The most distinctive feature of this site is an arginine on a strand of the target, with a lysine close enough that one acidic side chain can pair with both. The target is a VOC family protein from Euryarchaeota, and the binder is a nanobody. No assay was run; the structures and every effect on binding are model predictions.

Target sequence: MSAIVHFEIFCEQEERASKFYAELFGWKIERIPGTKYWNINTQEGAAGGLTHRFNPIQKIINYFGVPSVSKACSRVEELGGRVLVPRMAVAGAGYYALCKDSEGNIFGLWEEDPEAWHQALL

Starting nanobody: QVQLQESGGGLVQAGGSLRLSCAASRSDLDIIVMNWYRQPPGMQRELVATIFINGDAYYADSVKGRFTISRDRARNTVYLQMNSLKPEDTGVYYCNANTGFSLGGLGKSYWGQGTQVTVSS

Structure prediction before any mutation:
Amino acid sequence: MSAIVHFEIFCEQEERASKFYAELFGWKIERIPGTKYWNINTQEGAAGGLTHRFNPIQKIINYFGVPSVSKACSRVEELGGRVLVPRMAVAGAGYYALCKDSEGNIFGLWEEDPEAWHQALL
Amino acid sequence: QVQLQESGGGLVQAGGSLRLSCAASRSDLDIIVMNWYRQPPGMQRELVATIFINGDAYYADSVKGRFTISRDRARNTVYLQMNSLKPEDTGVYYCNANTGFSLGGLGKSYWGQGTQVTVSS
Repeated sequence: MSAIVHFEIFCEQEERASKFYAELFGWKIERIPGTKYWNINTQEGAAGGLTHRFNPIQKIINYFGVPSVSKACSRVEELGGRVLVPRMAVAGAGYYALCKDSEGNIFGLWEEDPEAWHQALL
Repeated sequence: QVQLQESGGGLVQAGGSLRLSCAASRSDLDIIVMNWYRQPPGMQRELVATIFINGDAYYADSVKGRFTISRDRARNTVYLQMNSLKPEDTGVYYCNANTGFSLGGLGKSYWGQGTQVTVSS
């Protein structure tokens, strides 16, 4: 059963957006030291991230957990979607891909795998 | 580390065409999105076009149908074909490369120095 396992909120001003969501929902939003990425702790459900929008098509991106990113990507293409960024490793955590659904919405796929290691794209 | 070099800018009359090129000096295997931005005189930088590693492209409404972004993977080069140019297309055009659309961390963003495009009426 696939569920949202992560989400990302892109924003123009990170501190302004952090304050908005913290005040609205009581989320704990903390900057990862040495980066411009904020972790969002929602207390329940999926955790998220918050970072700067450098491309206007970046709004909110949901990541759906799947057993296999590779198989899900093939299925995305069969169903009329597009695989924008193929399977990529996040070392020690898993694999992801970025896709476009039949409606043009961008979403992510996530496969948890503690044995994942970084592989360079060619 | 990626170094980006733009070329192909210049002065052109309205209705003319230009082709911008952006060559990556190194082939970093983590680049997944390439963009063209422009900065019109006295205005903020704005997205013109995006190309994903799979080849799919997106365009700002103001240039859709007139501009085409493409890439030559063998030469690590991204192009912007600009047709039917208008005076409002005048600005400095920047190439931008990104190693992430982000998940659990920051992608690195690399910028070129820009190339001037001037469209006279």

Residues are numbered sequentially along each chain. The arginine is R82 and the lysine is K100, and in the starting model the binder's D56, in CDR2, formed salt bridges with both. Around them the target surface was largely nonpolar. CDR2 residues F52, I53 and N54 lay along I57, L84, P86 and L121, while CDR3 residues F101 and L103 covered I57, L98, Y63, Y96 and W110. Polar contacts lay among these, including a hydrogen bond between the binder's S102 and the target's E8.

Trial 1: F52S, Y58F and F101N

Introducing F52S, Y58F and F101N into the binder was predicted to decrease its affinity for the target by a large margin, so the starting design remained the running best. F52 had rested against the target's I57 and L84, Y58 against I57 with a hydrogen bond to K100, and F101 against I57, Q58, I61 and L98. The model could not place the variant reliably, so its new contacts cannot be described. A likely reason is that two large aromatic side chains gave way to small polar ones on a nonpolar surface, though the share of each mutation is unknown.

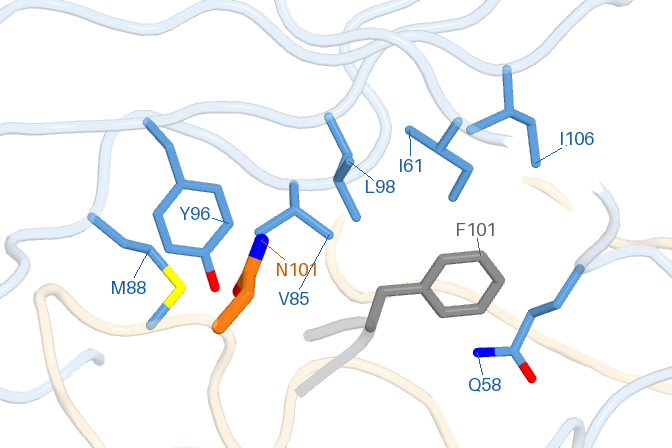
Close-up of F101N laid onto the earlier design's pose, with the old side chain in gray, the new one in orange and target residues including Q58, I61 and L98 in blue. Throughout, dashed lines are the polar contacts of just the one model drawn; the discussion ignores those that don't recur across predictions.

Trial 2: L106R

When L106R was introduced into the running best, predicted binding to the target was left essentially unchanged, and the mutation was not carried forward. L106, in CDR3, had no lasting contact with the target. R106 reached V90 and lay against it. The long arginine side chain has a nonpolar stretch that can sit beside a valine, but this contact alone probably added too little to matter.

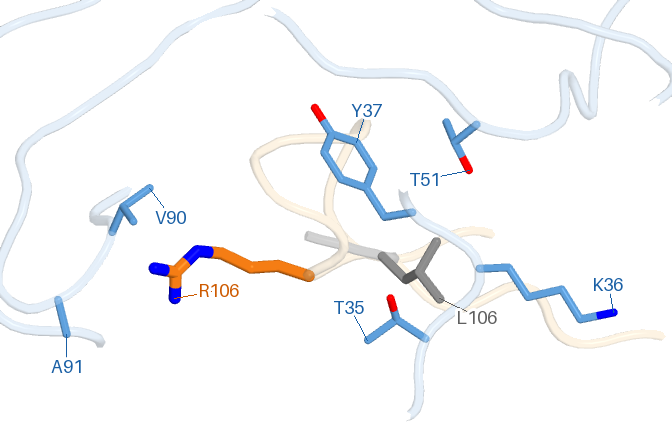
Close-up of L106R, with the target's V90, A91 and Y37 among the residues drawn.

Trial 3: T50Y and N54D

As far as binding the target goes, T50Y together with N54D was predicted to be detrimental, and the running best stayed as it was. In CDR2, T50 had hydrogen-bonded to N55; Y50 lay against I57 instead. N54 had held the backbones of V83 and L84, and D54 gave up those bonds for salt bridges with R82 and K100. The pose shifted, and D56 lost its own salt bridge with R82. The new acid thus seems to have competed with D56 for the same positive charges rather than adding to its effect.

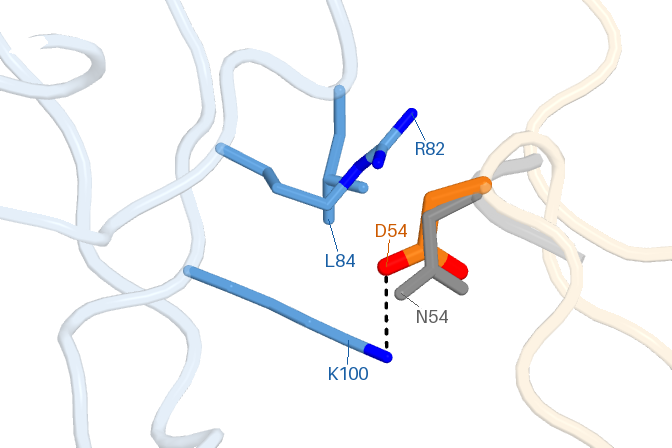
Close-up of N54D, with the old binder laid onto the new pose and the target's R82, L84 and K100 drawn.

Trial 4: L29A and G105R

Introducing L29A and G105R into the binder was predicted to leave its affinity for the target about the same, and neither mutation was kept. L29, in CDR1, only grazed the target's L122, and A29 only grazed A120. G105, in CDR3, had brushed Y37, while R105 found no lasting partner. Since neither original side chain did much at the interface, there was probably little to lose.

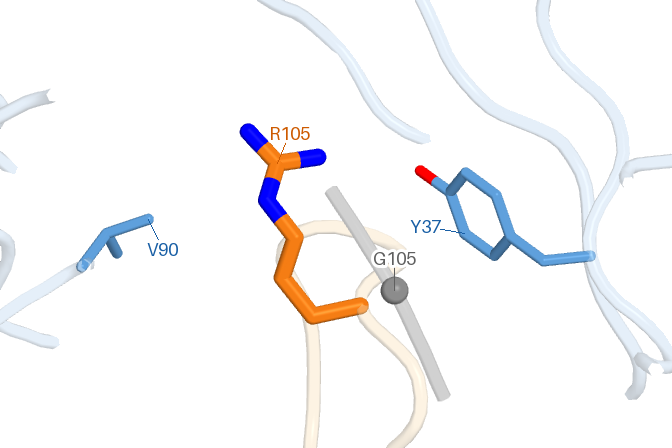
Close-up of G105R beside the target's Y37 and V90.

Trial 5: D56I and N98G

When D56I and N98G were introduced into the running best, binding to the target was predicted to be greatly weakened, and both were dropped. D56 had bridged R82 and K100 and touched L84; N98, in CDR3, had rested against F54. No reliable placement emerged for the variant. Isoleucine carries no charge to offer the arginine and lysine, which probably accounts for much of the loss, but N98G was changed at the same time and may have contributed.

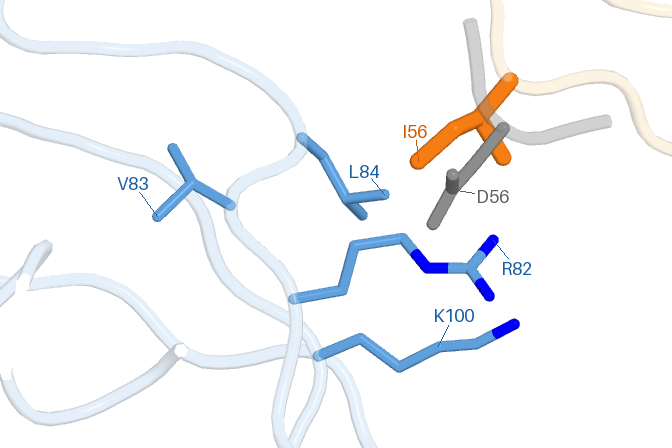
Close-up of D56I, with the target's R82, V83, L84 and K100 drawn.

Trial 6: G104T and L106R

As far as binding the target goes, G104T with L106R was predicted to be neutral, and the running best did not change. G104, in CDR3, had skimmed H6, E8 and Y37, whereas T104 made no stable contact. R106, tried here for a second time, only skimmed V90. With weak contacts both before and after, a negligible effect is unsurprising.

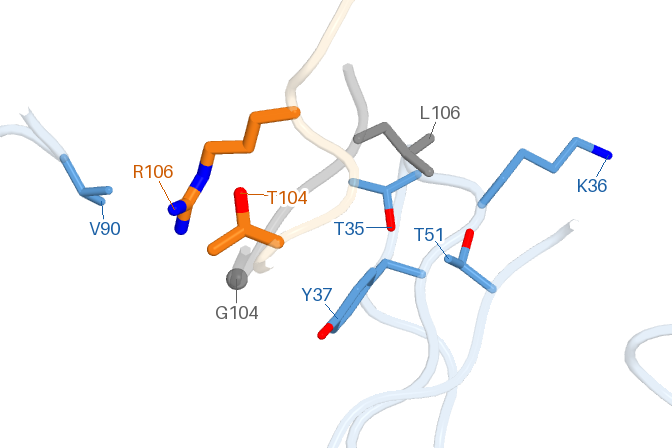
Close-up of G104T and L106R, with the target's Y37, T51 and V90 among the residues drawn.

Trial 7: I53L, N98D and F101L

Introducing I53L, N98D and F101L into the binder was predicted to decrease its affinity for the target, and none was carried forward. L53 kept the contacts of I53 with P86 and L121. D98 exchanged the contact with F54 for a hydrogen bond to Q58. L101 still touched Q58 and L98, added F10 and a backbone hydrogen bond to Y63, but left I57 and I61. Elsewhere, D56 lost its salt bridge with K100 and Y58 its contact with I57. The loss of that charge pairing may explain the decline, though no single mutation can be blamed.

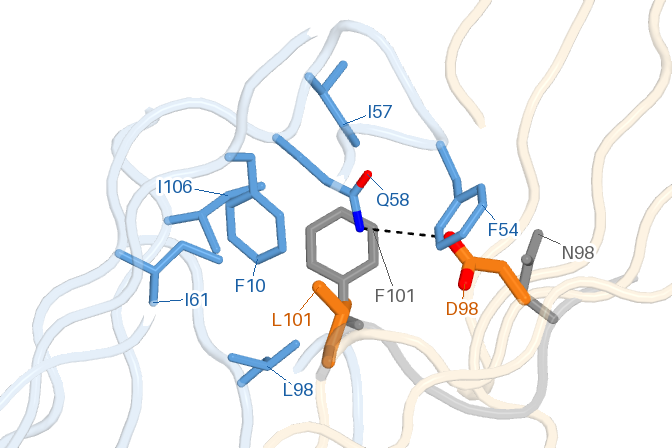
Close-up of F101L and N98D, with the target's F10, F54, Q58 and L98 among the residues drawn.

Trial 8: I32F, S102P and G104R

When I32F, S102P and G104R were introduced into the running best, predicted binding to the target improved, and all three were carried forward. The binder's I32, in CDR1, had lain on V85 and M88; F32 only skimmed L121. S102 had hydrogen-bonded to E8, while P102 settled against F10 and T51. R104 formed a hydrogen bond to Y37 through its own backbone. The pose shifted, and backbone hydrogen bonds appeared from I53 to L84 and from T99 to Y96. Proline, being nonpolar, may suit F10 better than serine did, but the gain belongs to the set.

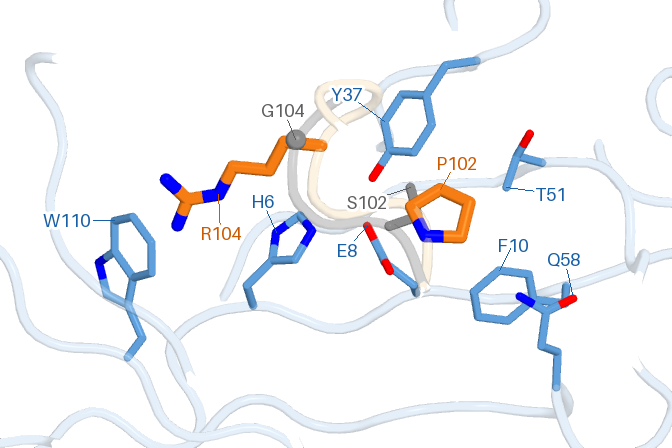
Close-up of S102P and G104R, with the target's E8, F10, Y37 and T51 among the residues drawn.

Trial 9: L103Y and L106R

As far as binding the target goes, L103Y with L106R was predicted to be beneficial, and the pair joined the running best. L103 had rested on H6 and W110; Y103 stayed on H6 and gained a backbone hydrogen bond to E8. In the shifted pose L106 already touched V90. R106 kept that contact and added a side-chain hydrogen bond to the backbone of A91. Y58 regained its bond to K100, and F101 now met Y63 and W110. The bond to A91, absent when L106R was tried before, may be part of the reason for the gain.

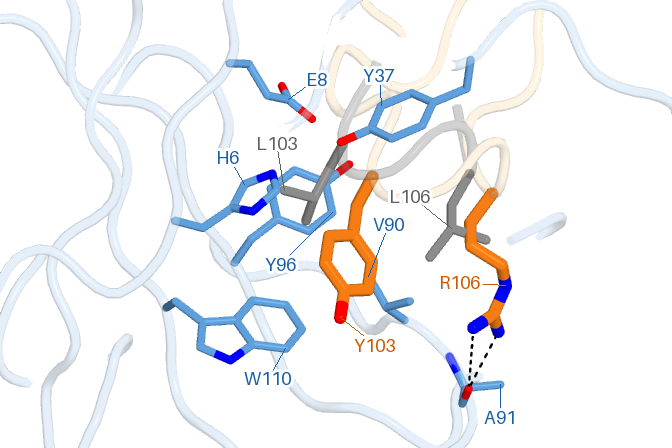
Close-up of L103Y and L106R, with the target's H6, E8, V90 and A91 among the residues drawn.

Trial 10: N98T, R104F and G105F

Introducing N98T, R104F and G105F into the binder was predicted to decrease its affinity for the target, and the running best was kept. T98 lost the contact of N98 with F54. R104 had lain against Y37; F104 moved to H6, Y63 and W110, and F105 reached Y96. The pose shifted, F101 left Y63 and V90 for Q58 and L98, and Y58 lost its bond to K100. The added aromatic bulk probably displaced F101, so that new nonpolar contacts replaced old ones.

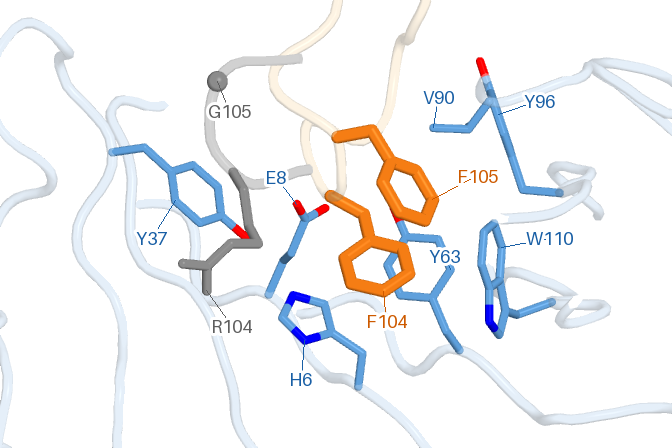
Close-up of R104F and G105F, with the old binder laid onto the new pose and the target's H6, Y37, Y63 and W110 among the residues drawn.

Trial 11: F52M and P102N

When F52M and P102N were introduced into the running best, binding to the target was predicted to be weakened, and neither was kept. M52 held the same neighbors as F52, I57 and L84. P102 had touched E8, F10, Y37 and T51; N102 kept Y37, met F54 and hydrogen-bonded to T51, but left F10. Y103 lost its backbone bond to E8, and R104 its contact with Y37. Polar asparagine is probably a poorer match than proline for this partly aromatic pocket, although F52M cannot be ruled out as a cause.

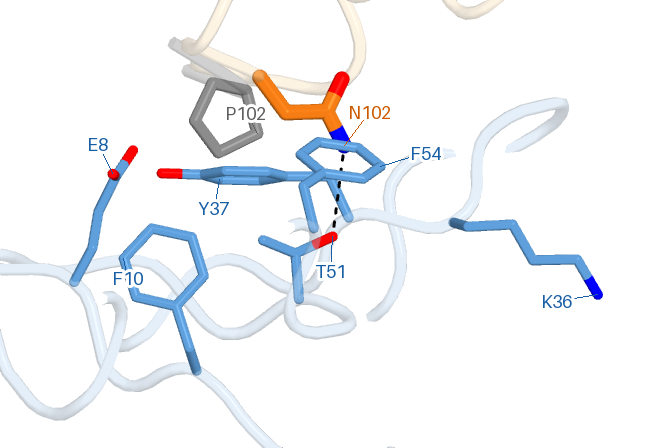
Close-up of P102N, with the target's F10, Y37, T51 and F54 among the residues drawn.

Trial 12: I53Y

As far as binding the target goes, I53Y was predicted to be strongly detrimental, and it was rejected. I53, in CDR2, had paired with L84 through its backbone and lain against V85 and P86. Y53 kept the backbone pairing and P86 but lost V85. The larger, more polar side chain may fit this nonpolar spot poorly, yet the listed contacts changed too little to explain so large a drop.

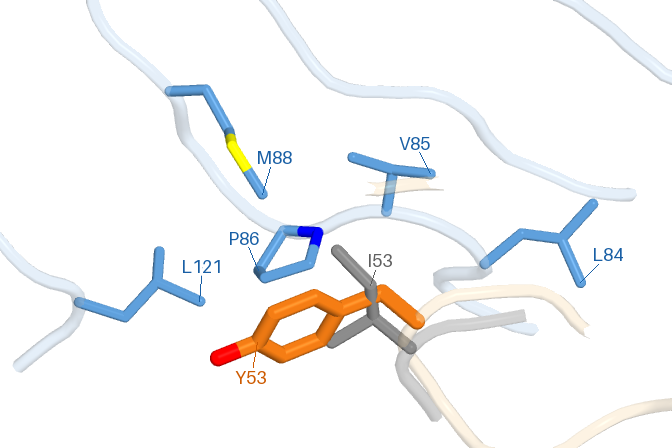
Close-up of I53Y, with the target's L84, V85 and P86 among the residues drawn.

Trial 13: Y58W, Y103I and G105A

Introducing Y58W, Y103I and G105A into the binder was predicted to decrease its affinity for the target, and the running best stood. W58 touched P56 and I57 but lost the hydrogen bond of Y58 to K100. I103 stayed on H6 and spread onto Y63, Y96 and W110, without the backbone bond to E8. A105 rested on Y37. F101 left Y63 and V90 for Q58, I61 and L98. As I103 moved onto Y63, it may have pushed F101 away, trading one nonpolar contact for another.

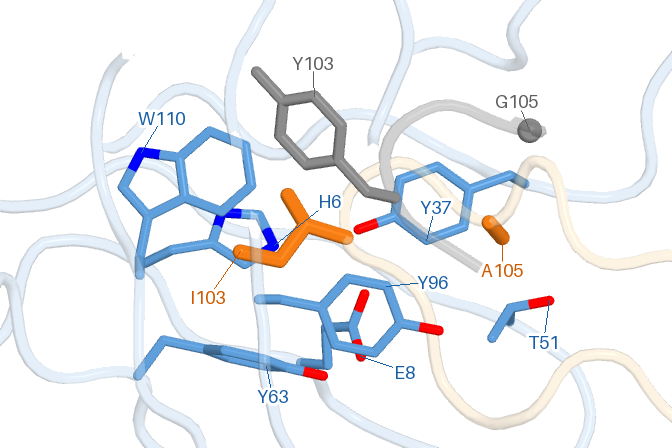
Close-up of Y103I and G105A, with the target's H6, E8, Y37 and Y63 among the residues drawn.

Trial 14: I31R

When I31R was introduced into the running best, predicted binding to the target improved greatly, and the mutation was carried forward. I31, in CDR1, had touched only M88. R31 kept M88, added L121 and formed a side-chain hydrogen bond to the backbone of Q119. Y103 also gained V90, while Y58 lost its bond to K100 and R106 its contact with V90. Arginine is long and polar at its tip, which probably let it hold a nonpolar neighbor and a backbone at once. As the only mutation made, it accounts for the whole predicted gain.

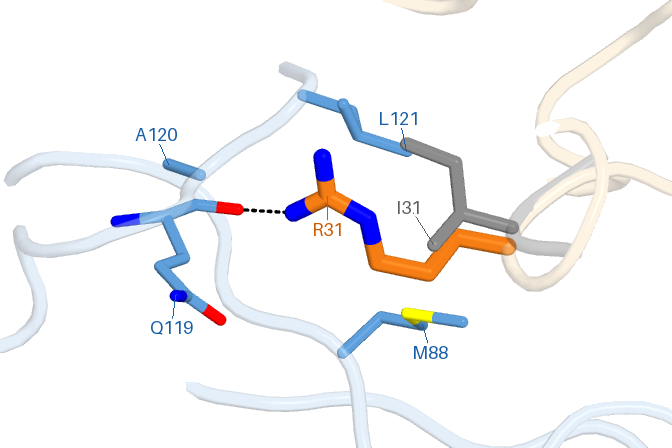
Close-up of I31R, with the target's M88, Q119, A120 and L121 drawn.

Trial 15: D56K

As far as binding the target goes, D56K was predicted to be severely detrimental, and D56 was retained. D56 had still bridged R82 and K100 while touching L84. With K56 the model reached no dependable placement. Lysine sets a positive charge where two others already sit, so repulsion is the likely cause, and here no second mutation clouds the result.

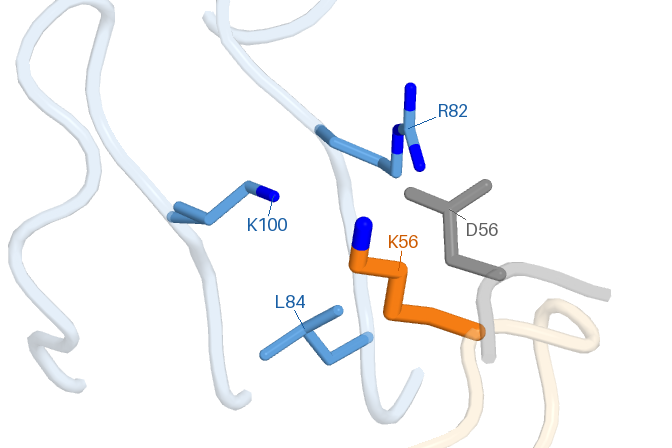
Close-up of D56K facing the target's R82, L84 and K100.

Trial 16: N35L, D56Q and R104N

Introducing N35L, D56Q and R104N into the binder was predicted to decrease its affinity for the target sharply, and all three were discarded. N35, in CDR1, had only grazed N55. D56 had its usual salt bridges, and R104 had lain against the target's I32 and Y37 with a hydrogen bond to N39. The variant could not be placed with confidence. Glutamine is polar but uncharged, so losing the salt bridges is a probable cause, with the loss of R104 possibly adding to it.

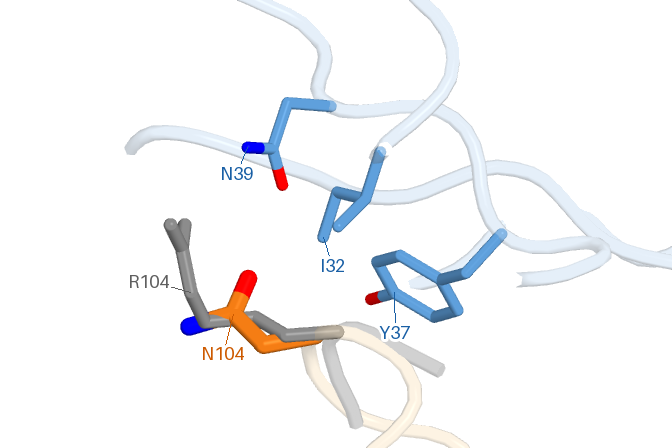
Close-up of R104N, with the target's I32, Y37 and N39 drawn.

The overall best design

The best design was the one reached with I31R. It carries I31R, I32F, S102P, L103Y, G104R and L106R, and its predicted binding is far better than that of the starting nanobody.

Final nanobody: QVQLQESGGGLVQAGGSLRLSCAASRSDLDRFVMNWYRQPPGMQRELVATIFINGDAYYADSVKGRFTISRDRARNTVYLQMNSLKPEDTGVYYCNANTGFPYRGRGKSYWGQGTQVTVSS

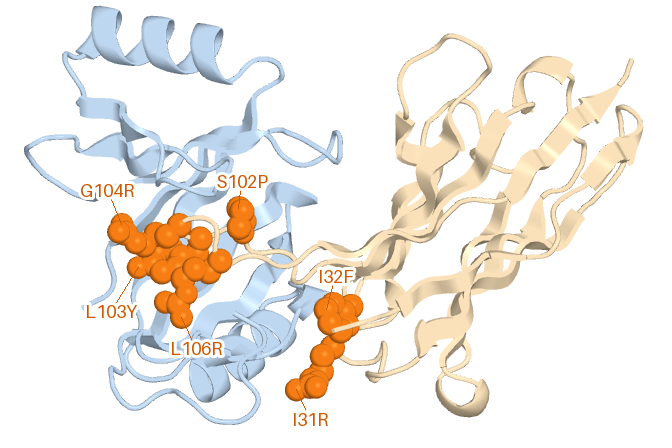
The whole final complex, with the target in pale blue, the binder in pale orange and the side chains that differ from the start as orange spheres.

What this target wants from a binder

The predictions favor an acid at position 56, facing R82 and K100. Lysine alone was ruinous there, and isoleucine and glutamine failed in company. A second acid at 54 is not favored; asparagine, which holds the backbones of V83 and L84, looks safer, though D54 was tested only alongside T50Y.

Position 31 favors arginine, which reaches M88, L121 and the backbone of Q119. Position 53 favors isoleucine: tyrosine alone was strongly unfavorable, and leucine appeared only in a weaker set.

Large aromatic residues seem right at 52 and 101, against the nonpolar surface. Their replacements all came in losing combinations, so this advice is less certain. Proline at 102, tyrosine at 103 and arginine at 104 and 106 belong to the best design, but their separate contributions are unresolved, and R106 was neutral before the pose shifted.

What to avoid, on these predictions, is positive or uncharged side chains at 56, small polar ones in place of the aromatics, and extra bulk in CDR3 that could push F101 off Y63 and V90. Position 29 appears tolerant and offers little to gain.